# A nanobody against archaeal RNase P protein component 4

The target is protein component 4 of archaeal ribonuclease P, the enzyme that trims the 5′ ends of precursor tRNAs. The site considered here spans helices, strands and loops, including the end of the chain.

Target sequence: MPNYKKIAKRIAKSRIHYLFERATKTFPENRELANKYVDLARLYAQRVRIKIPKEWKRRICHKCKKFLYPSVNCRIRMQSRKGKGSHVSITCLDCGNVNRYYIKI

Starting nanobody sequence: EVQLVESGGGLVQPGRSLTLSCAASGFTVRNKNTGWYRQAPGKQRELVAAIILDAPPTADSVKGRFTISRDNAKNSIYLQMNSLRPEDTALYYCAAGQKGSDDETYWGQGTQVTVSS

Predicted structure:
Amino acid sequence: MPNYKKIAKRIAKSRIHYLFERATKTFPENRELANKYVDLARLYAQRVRIKIPKEWKRRICHKCKKFLYPSVNCRIRMQSRKGKGSHVSITCLDCGNVNRYYIKI
Amino acid sequence: EVQLVESGGGLVQPGRSLTLSCAASGFTVRNKNTGWYRQAPGKQRELVAAIILDAPPTADSVKGRFTISRDNAKNSIYLQMNSLRPEDTALYYCAAGQKGSDDETYWGQGTQVTVSS
């Protein structure tokens, strides 16, 4: 028997990627519409009970939930610490929240 | 077969510019975190510039002088180095991470940059 829940989650993940790609293309011309795409993607992920893919989750401010578009509404700073790899901070310029991530290259 | 091949290094005088190139094969650089590291003799390897989430942050030691870029059509990564100083002398490595993985990094063999009178 097909697993309809697994199929529905796979389709939802593809749709979430699409919405974030639309948000990226739209943001320079219409920030409000880009944020609506992100809100819809978040709502859809909640309804289907899946996590937003890691690469896109890092593009959402943890505090204000707005789409982070580098050089426009956020600043990315690279920090070098003793250890293996770089740490990155993404400061949301809309609300001031600092979103910190370990990103290994 | 995955390869990163650096080129463009050499001996230059202080204050001059160089452009390093890194050609990737066996994978695409599109949407990957990529970067340039350097290692001087007796020193730890240092990340000097990266493309992270499509933004190109640079280390404070080279801020305003070095610019990283990526050309997806040529599957290549570049480092423009301006206003070179003797302390920039190092072996420069191109690096790229696998999409969706924080554990794997591909490395090149490096290209030597020597800044001296």

Residues are numbered sequentially along each chain, without an antibody numbering scheme. All structures and effects on binding are computed, so they are plausible estimates rather than measurements. Each design is made from and compared with the current lead, the best sequence up to that point.

## Position 99 in CDR3

Does Lys99Leu weaken the predicted interaction with the target? No, it tightens, and this design becomes the current lead. The starting nanobody cannot be placed reliably on the target. Leu99, however, settles against the target's Arg58, Tyr101 and Ile103, with its backbone hydrogen-bonded to Arg58. Leucine probably suits this partly greasy patch better than a charged lysine does.

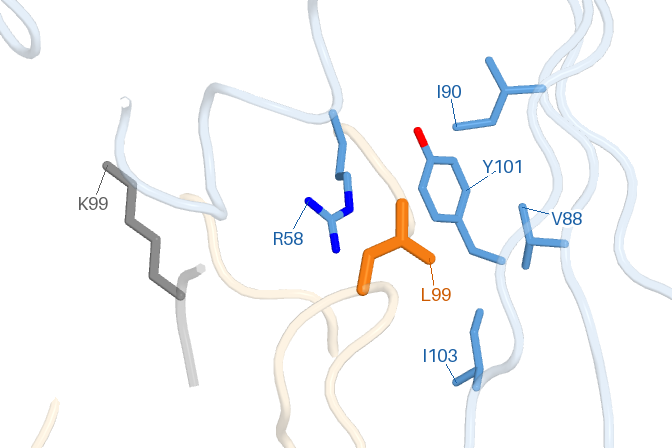
Lys99Leu, with the old binder laid onto the new pose: the old side chain is gray, the new one orange, and target residues including Arg58, Tyr101 and Ile103 blue. Each close-up shows one of several predicted models, with close polar atoms joined by dashes; the text counts only contacts that most of the models share.

Does modelled binding rise after Leu99Asp? No, it falls, and leucine stays. With aspartate in place of the leucine that lay against target Arg58, Tyr101 and Ile103, there is again no reliable pose. Both charges fare poorly here, suggesting that nonpolar surface matters more than complementing the arginine.

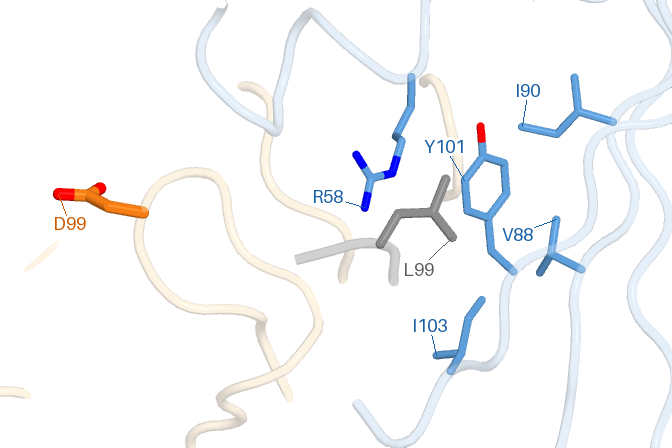
Leu99Asp, laid onto the earlier design's pose beside target Arg58, Tyr101 and Ile103.

## CDR2 at the strands, CDR1 at a helix

Does the Pro57Leu variant gain or lose affinity? It is predicted to gain, and the substitution is carried forward. Both residues at this CDR2 position rest on the target's Ile76 and Met78. With the partners unchanged, the gain may come from a better hydrophobic fit or a less constrained backbone.

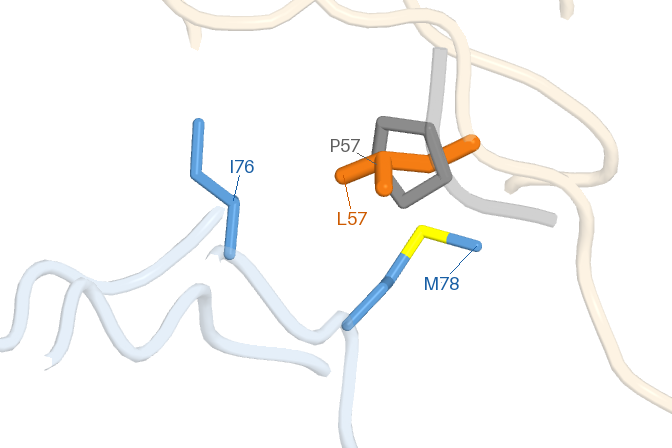
Pro57Leu beside target Ile76 and Met78.

Is Arg30Lys expected to strengthen, weaken or preserve binding? It roughly preserves it, by this estimate, and the current lead keeps arginine. Arg30 in CDR1 only grazes target Glu21, and lysine finds no lasting partner. Binder Gln98 also loses contact with target Lys54, at no evident cost.

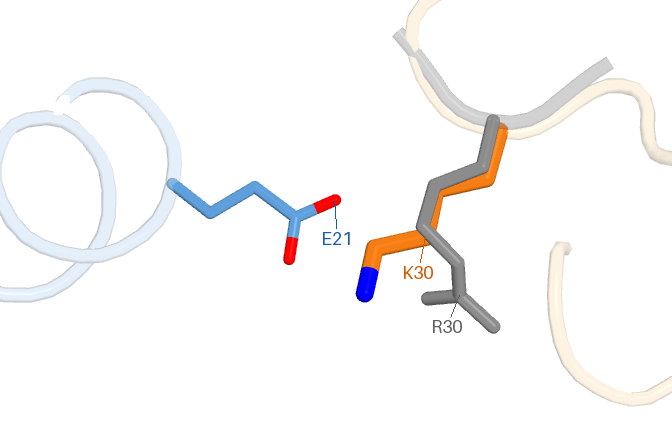
Arg30Lys near target Glu21.

## The middle of CDR3

Does Ser101Asp weaken the modelled interaction? No, it tightens, giving a new lead. Serine had no stable contact, whereas aspartate lies against target Tyr102 and forms a hydrogen bond with it, backbone to backbone.

Its neighbors engage too. Binder Asp102 gains a salt bridge to target Arg58, while target Lys104 picks up a hydrogen bond from the backbone of binder Asp103 and a contact with binder Thr105. The added acid may help settle the loop on this basic surface.

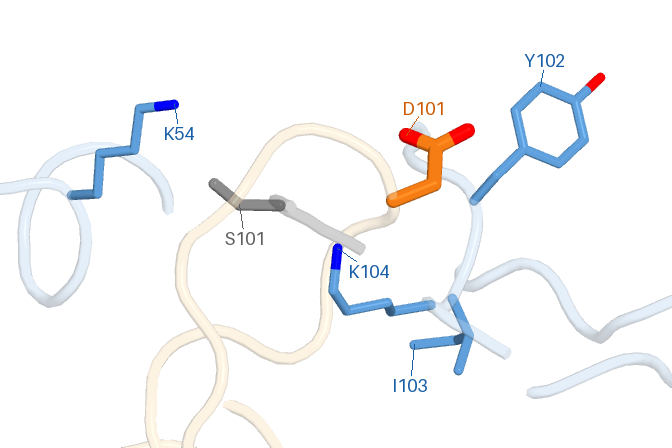
Ser101Asp with target Lys54, Tyr102, Ile103 and Lys104.

Does predicted binding rise after Asp101Tyr? No, it falls, so aspartate remains. Tyrosine still leans on target Tyr102, but the backbone hydrogen bond is gone. Binder Arg45 also loses its bond to the backbone of target Ile105, and binder Thr105 leaves target Lys104. Aromatic contact apparently cannot replace the arrangement that aspartate supports.

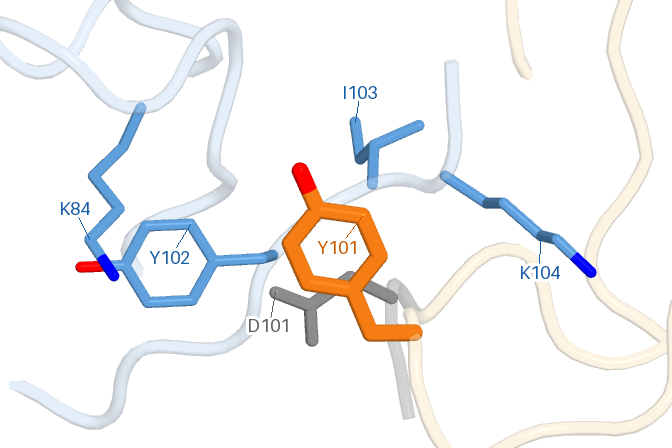
Asp101Tyr with target Lys84, Tyr102, Ile103 and Lys104.

Does Ala59Asn/Gly100Glu/Asp101Tyr gain or lose affinity? It loses predicted affinity and is set aside. Position 59 in CDR2 stays at the fringe, near target Met78. Glu100 turns glycine's glancing contacts into a salt bridge with target Arg58 and packing against target Tyr101. But the binder's own Tyr101 has no steady partner, and its Tyr37 and Gln98 let go of target Ile103 and Glu55, respectively. Asp101Tyr was unfavorable alone, so the effect of the other two is unclear.

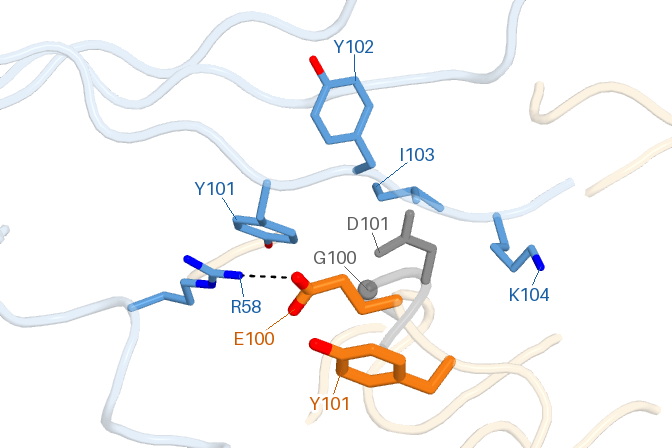
Gly100Glu/Asp101Tyr with target Arg58 and Tyr101 through Lys104.

## The loops across the hydrophobic face

Is Leu53Gln/Asp101Phe/Thr105Trp likely to strengthen, weaken or preserve binding? It weakens it greatly, by this prediction, and the current lead stands. Leu53 in CDR2 touched the target's Arg58, Arg59, Ile76 and Ile90, while the polar glutamine keeps only Arg59 and Ile76. In CDR3, Phe101 moves from target Tyr102 to Lys54, and Trp105 from target Lys104 to Ile103. The whole binder shifts, and its framework residues Tyr37 and Arg45 lose their hydrogen bonds to the target's tail. No single substitution can take the blame.

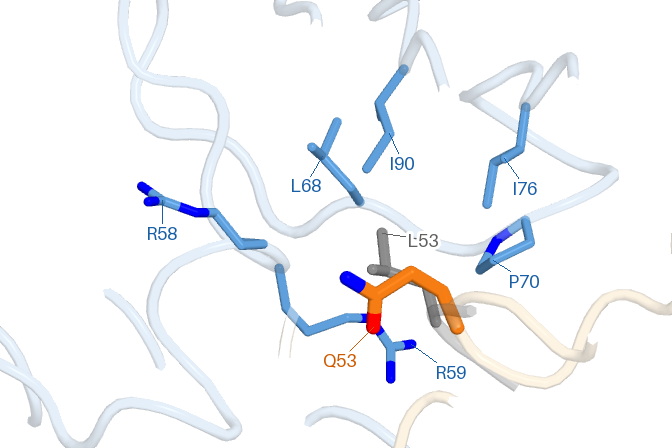
Leu53Gln among target residues including Arg58, Arg59, Ile76 and Ile90.

Does computed binding rise after Ala59Ile/Leu99Val/Thr105Ser? No, it falls sharply, and the design is dropped. Ile59, like alanine, only brushes target Met78. In the current lead, Leu99 pairs its backbone with that of target Lys104. Val99 instead bonds to target Arg58 and touches Tyr101 and Ile103, while Ser105 trades threonine's packing for a bond to the Lys104 backbone.

The backbone bond with target Tyr102 passes from binder Asp101 to Gly100, and binder Arg45 releases target Ile105. CDR3 seems to rearrange, though these contacts do not explain the size of the loss.

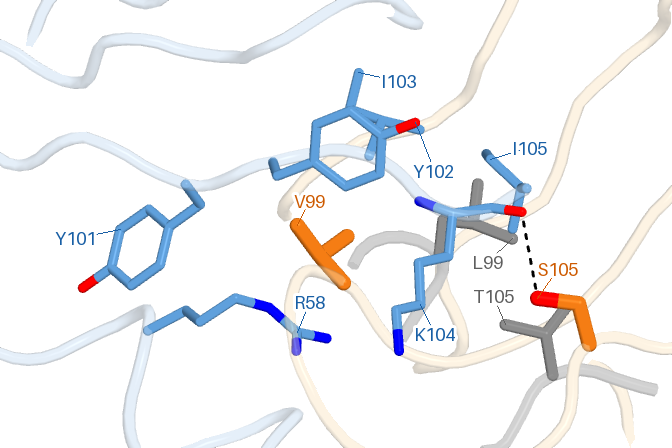
Leu99Val/Thr105Ser with target Arg58 and Tyr101 through Ile105.

Does Ile52Val weaken the interaction? Yes, it is predicted to, so isoleucine stays. The shorter CDR2 side chain touches target Ile76 instead of Val88. Further away, binder Tyr37, Arg45 and Leu99 lose hydrogen bonds to the backbone of the target's tail, and Leu99 turns to target Arg58 and Ile103. Removing one carbon may be enough to alter how the binder sits.

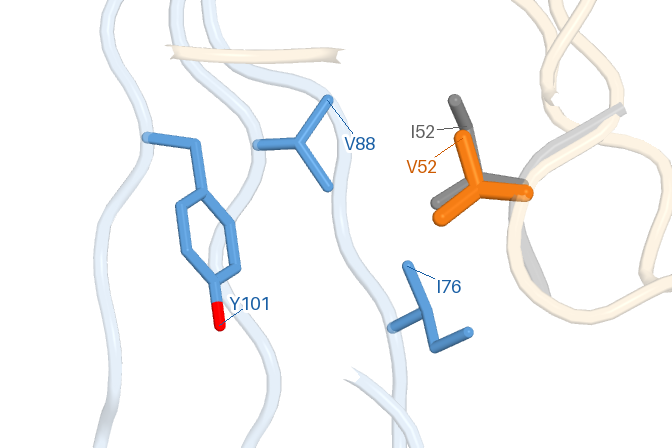
Ile52Val with target Ile76, Val88 and Tyr101.

Does Asn31Thr/Leu53Tyr/Leu57Arg gain or lose affinity? It loses modelled affinity and is not kept. Asn31 in CDR1 hydrogen-bonded to target Glu21 and lay against Trp56, whereas threonine merely skims target Glu55. Tyr53 and Arg57 add bonds to the target's backbone at Arg58 and Ile76, respectively. Yet the pose moves, and binder Tyr37, Arg45 and Leu99 again lose their bonds to the tail. The new contacts apparently do not repay those losses, although the three effects cannot be separated.

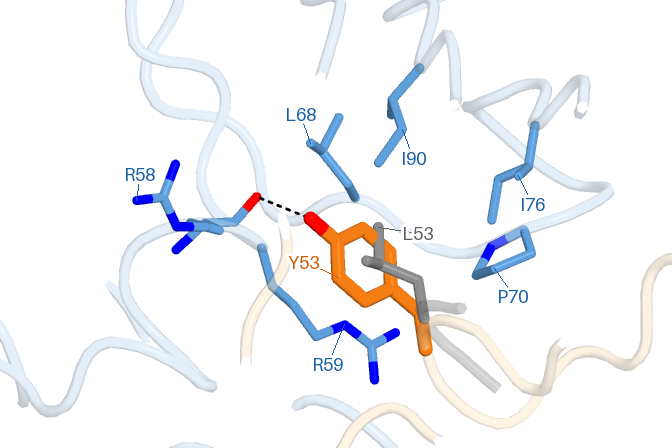
Leu53Tyr among target residues including Arg58, Arg59, Pro70 and Ile90.

Would Ile52Leu/Asp101Asn/Asp103Glu strengthen, weaken or preserve binding? It is predicted to weaken it substantially, leaving the current lead in place. Leu52 keeps target Val88 and adds Ile103, but Asn101 gives up target Tyr102 and hardly reaches Lys54. Asp103 had salt bridges to target Lys54 and Arg58 and a backbone bond to Lys104, and Glu103 holds none of them. Geometry may matter as much as charge in this loop, though no substitution is isolated here.

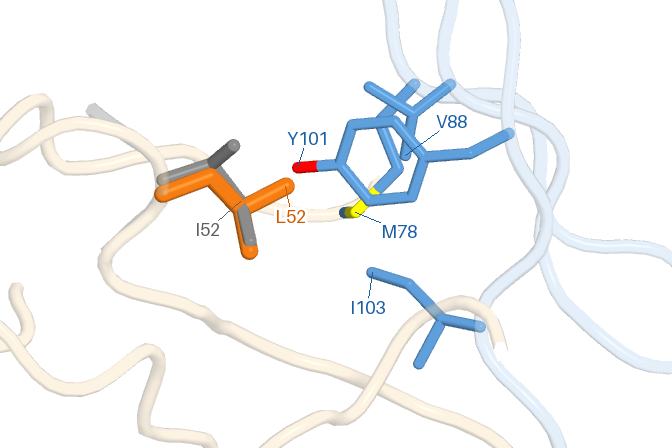
Ile52Leu with target Met78, Val88, Tyr101 and Ile103.

## CDR3 along the target's tail

Does Gln98Leu/Leu99Phe/Thr105Ser weaken the predicted interaction? No, it tightens, and all three substitutions enter the current lead. Gln98 contacted target Lys54 and Glu55, while Leu98 takes over the backbone pairing with target Lys104 from position 99. Phe99 spreads across the target's Arg58, Val88, Tyr101 and Ile103, and Ser105 both touches and hydrogen-bonds to Lys104. Binder Gly100 now pairs with target Tyr102, as the backbone of binder Asp101 turns to target Lys54.

The aromatic ring plausibly fills the patch more fully, but the credit belongs to the combination. Thr105Ser also appeared in a much poorer design, so its own contribution is unknown.

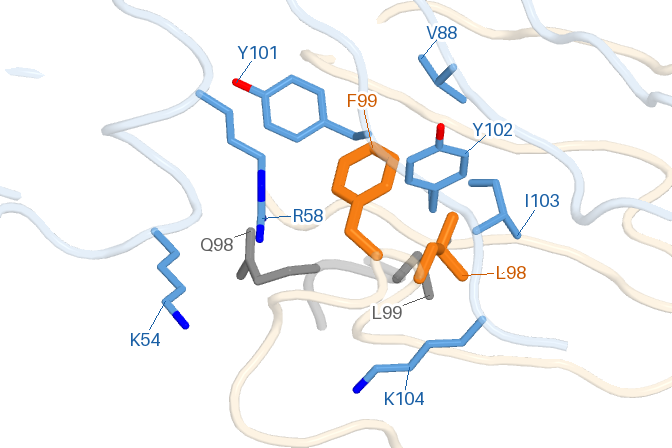
Gln98Leu/Leu99Phe with target residues including Arg58, Val88, Tyr101, Ile103 and Lys104.

Does computed binding rise after Ser105Glu? No, it falls, and serine is retained. Glutamate forms a salt bridge with target Lys104, but binder Tyr37 and Leu98 lose their bonds to that residue's backbone, and Gly100 loses its bond to target Tyr102. The ion pair seems to come at the expense of backbone pairing, a cost that new contacts with target Arg58 do not cover.

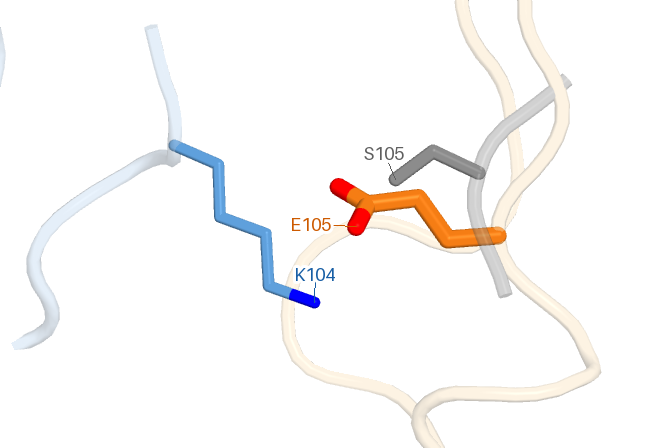
Ser105Glu beside target Lys104.

## Around the target's basic side chains

Does the Asn33Arg variant gain or lose affinity? It is expected to lose, and asparagine stays. Asn33 in CDR1 scarcely meets target Arg58, whereas arginine presses against it, bringing two positive charges together. Binder Asn31 loses target Glu21 and Trp56, and binder Lys32 loses its salt bridge to target Glu55. Repulsion probably unsettles the loop.

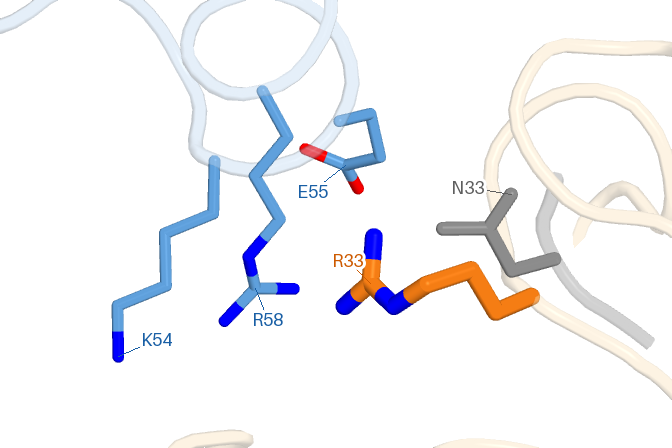
Asn33Arg with target Lys54, Glu55 and Arg58.

Is Asp54Ala expected to strengthen, weaken or preserve binding? It weakens it, by this estimate, so aspartate is kept. Asp54 in CDR2 forms a salt bridge with target Arg59, which the small, neutral alanine can hardly reach. Neighboring Leu53 also slips from target Pro70 to Arg58. The missing charge pair is the likeliest cause.

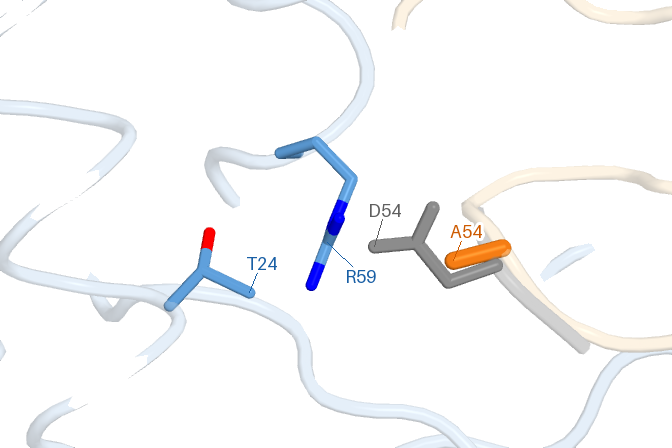
Asp54Ala with target Thr24 and Arg59.

Does Ser105Tyr weaken the modelled interaction? No, it is essentially unaffected, and the current lead keeps serine. Tyrosine still rests against target Lys104, though without serine's hydrogen bond. Binder Asp102 loses a backbone bond to that lysine, while binder Asn33 gains one to target Glu55. There appears to be room here for a large neutral side chain.

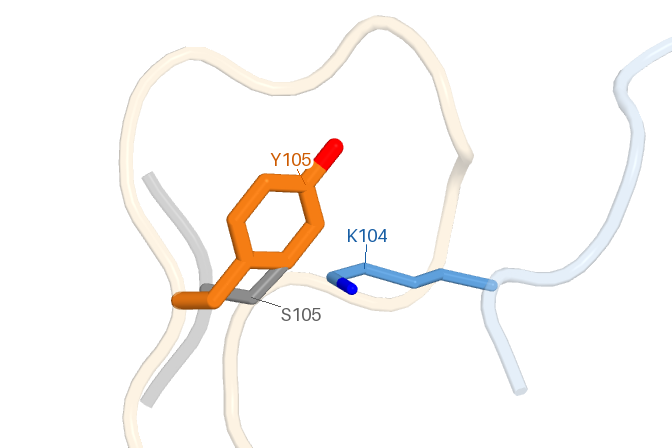
Ser105Tyr beside target Lys104.

## The whole interface

The best design overall is Pro57Leu/Gln98Leu/Lys99Phe/Ser101Asp/Thr105Ser. It has a confidently modelled interface and is predicted to bind far better than the starting nanobody.

Its sequence: EVQLVESGGGLVQPGRSLTLSCAASGFTVRNKNTGWYRQAPGKQRELVAAIILDAPLTADSVKGRFTISRDNAKNSIYLQMNSLRPEDTALYYCAAGLFGDDDESYWGQGTQVTVSS

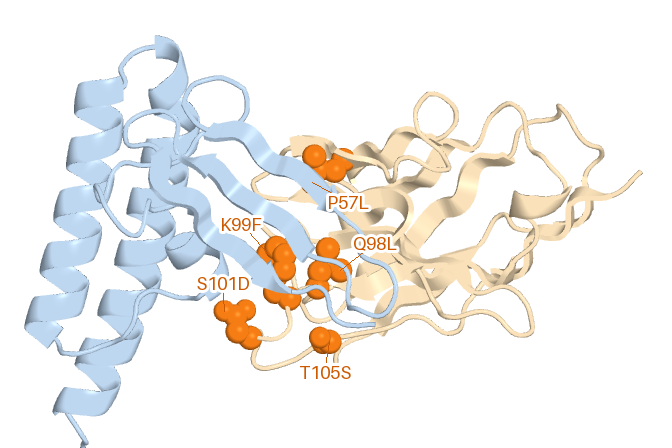
The whole complex, with the target pale blue, the binder pale orange and the side chains that differ from the start as orange spheres.

The predictions favor a hydrophobic center. Binder position 99 wants a substantial nonpolar side chain against target Arg58, Tyr101 and Ile103: leucine serves, and phenylalanine does better in company with Leu98 and Ser105. In CDR2, Ile52, Leu53 and Leu57 cover the patch around target Ile76, Met78 and Ile90.

They also favor hydrogen bonds to the target's backbone at Tyr102 and Lys104, supplied by binder Gly100, Leu98 and Tyr37. Around these, short acids meet the target's positive charges, with binder Asp54 facing Arg59 and the aspartates at 101 to 103 facing Arg58 and Lys54. In CDR1, Asn31 and Lys32 hold target Glu21 and Glu55, while binder position 105 accepts neutral serine or tyrosine.

The changes to avoid in the binder, by these predictions, are a charge at 99, tyrosine at 101, arginine at 33, glutamate at 105, and trimming Ile52 to valine or Asp54 to alanine. A new salt bridge or hydrogen bond is unlikely to help if it loosens the binder's hold on the target's tail.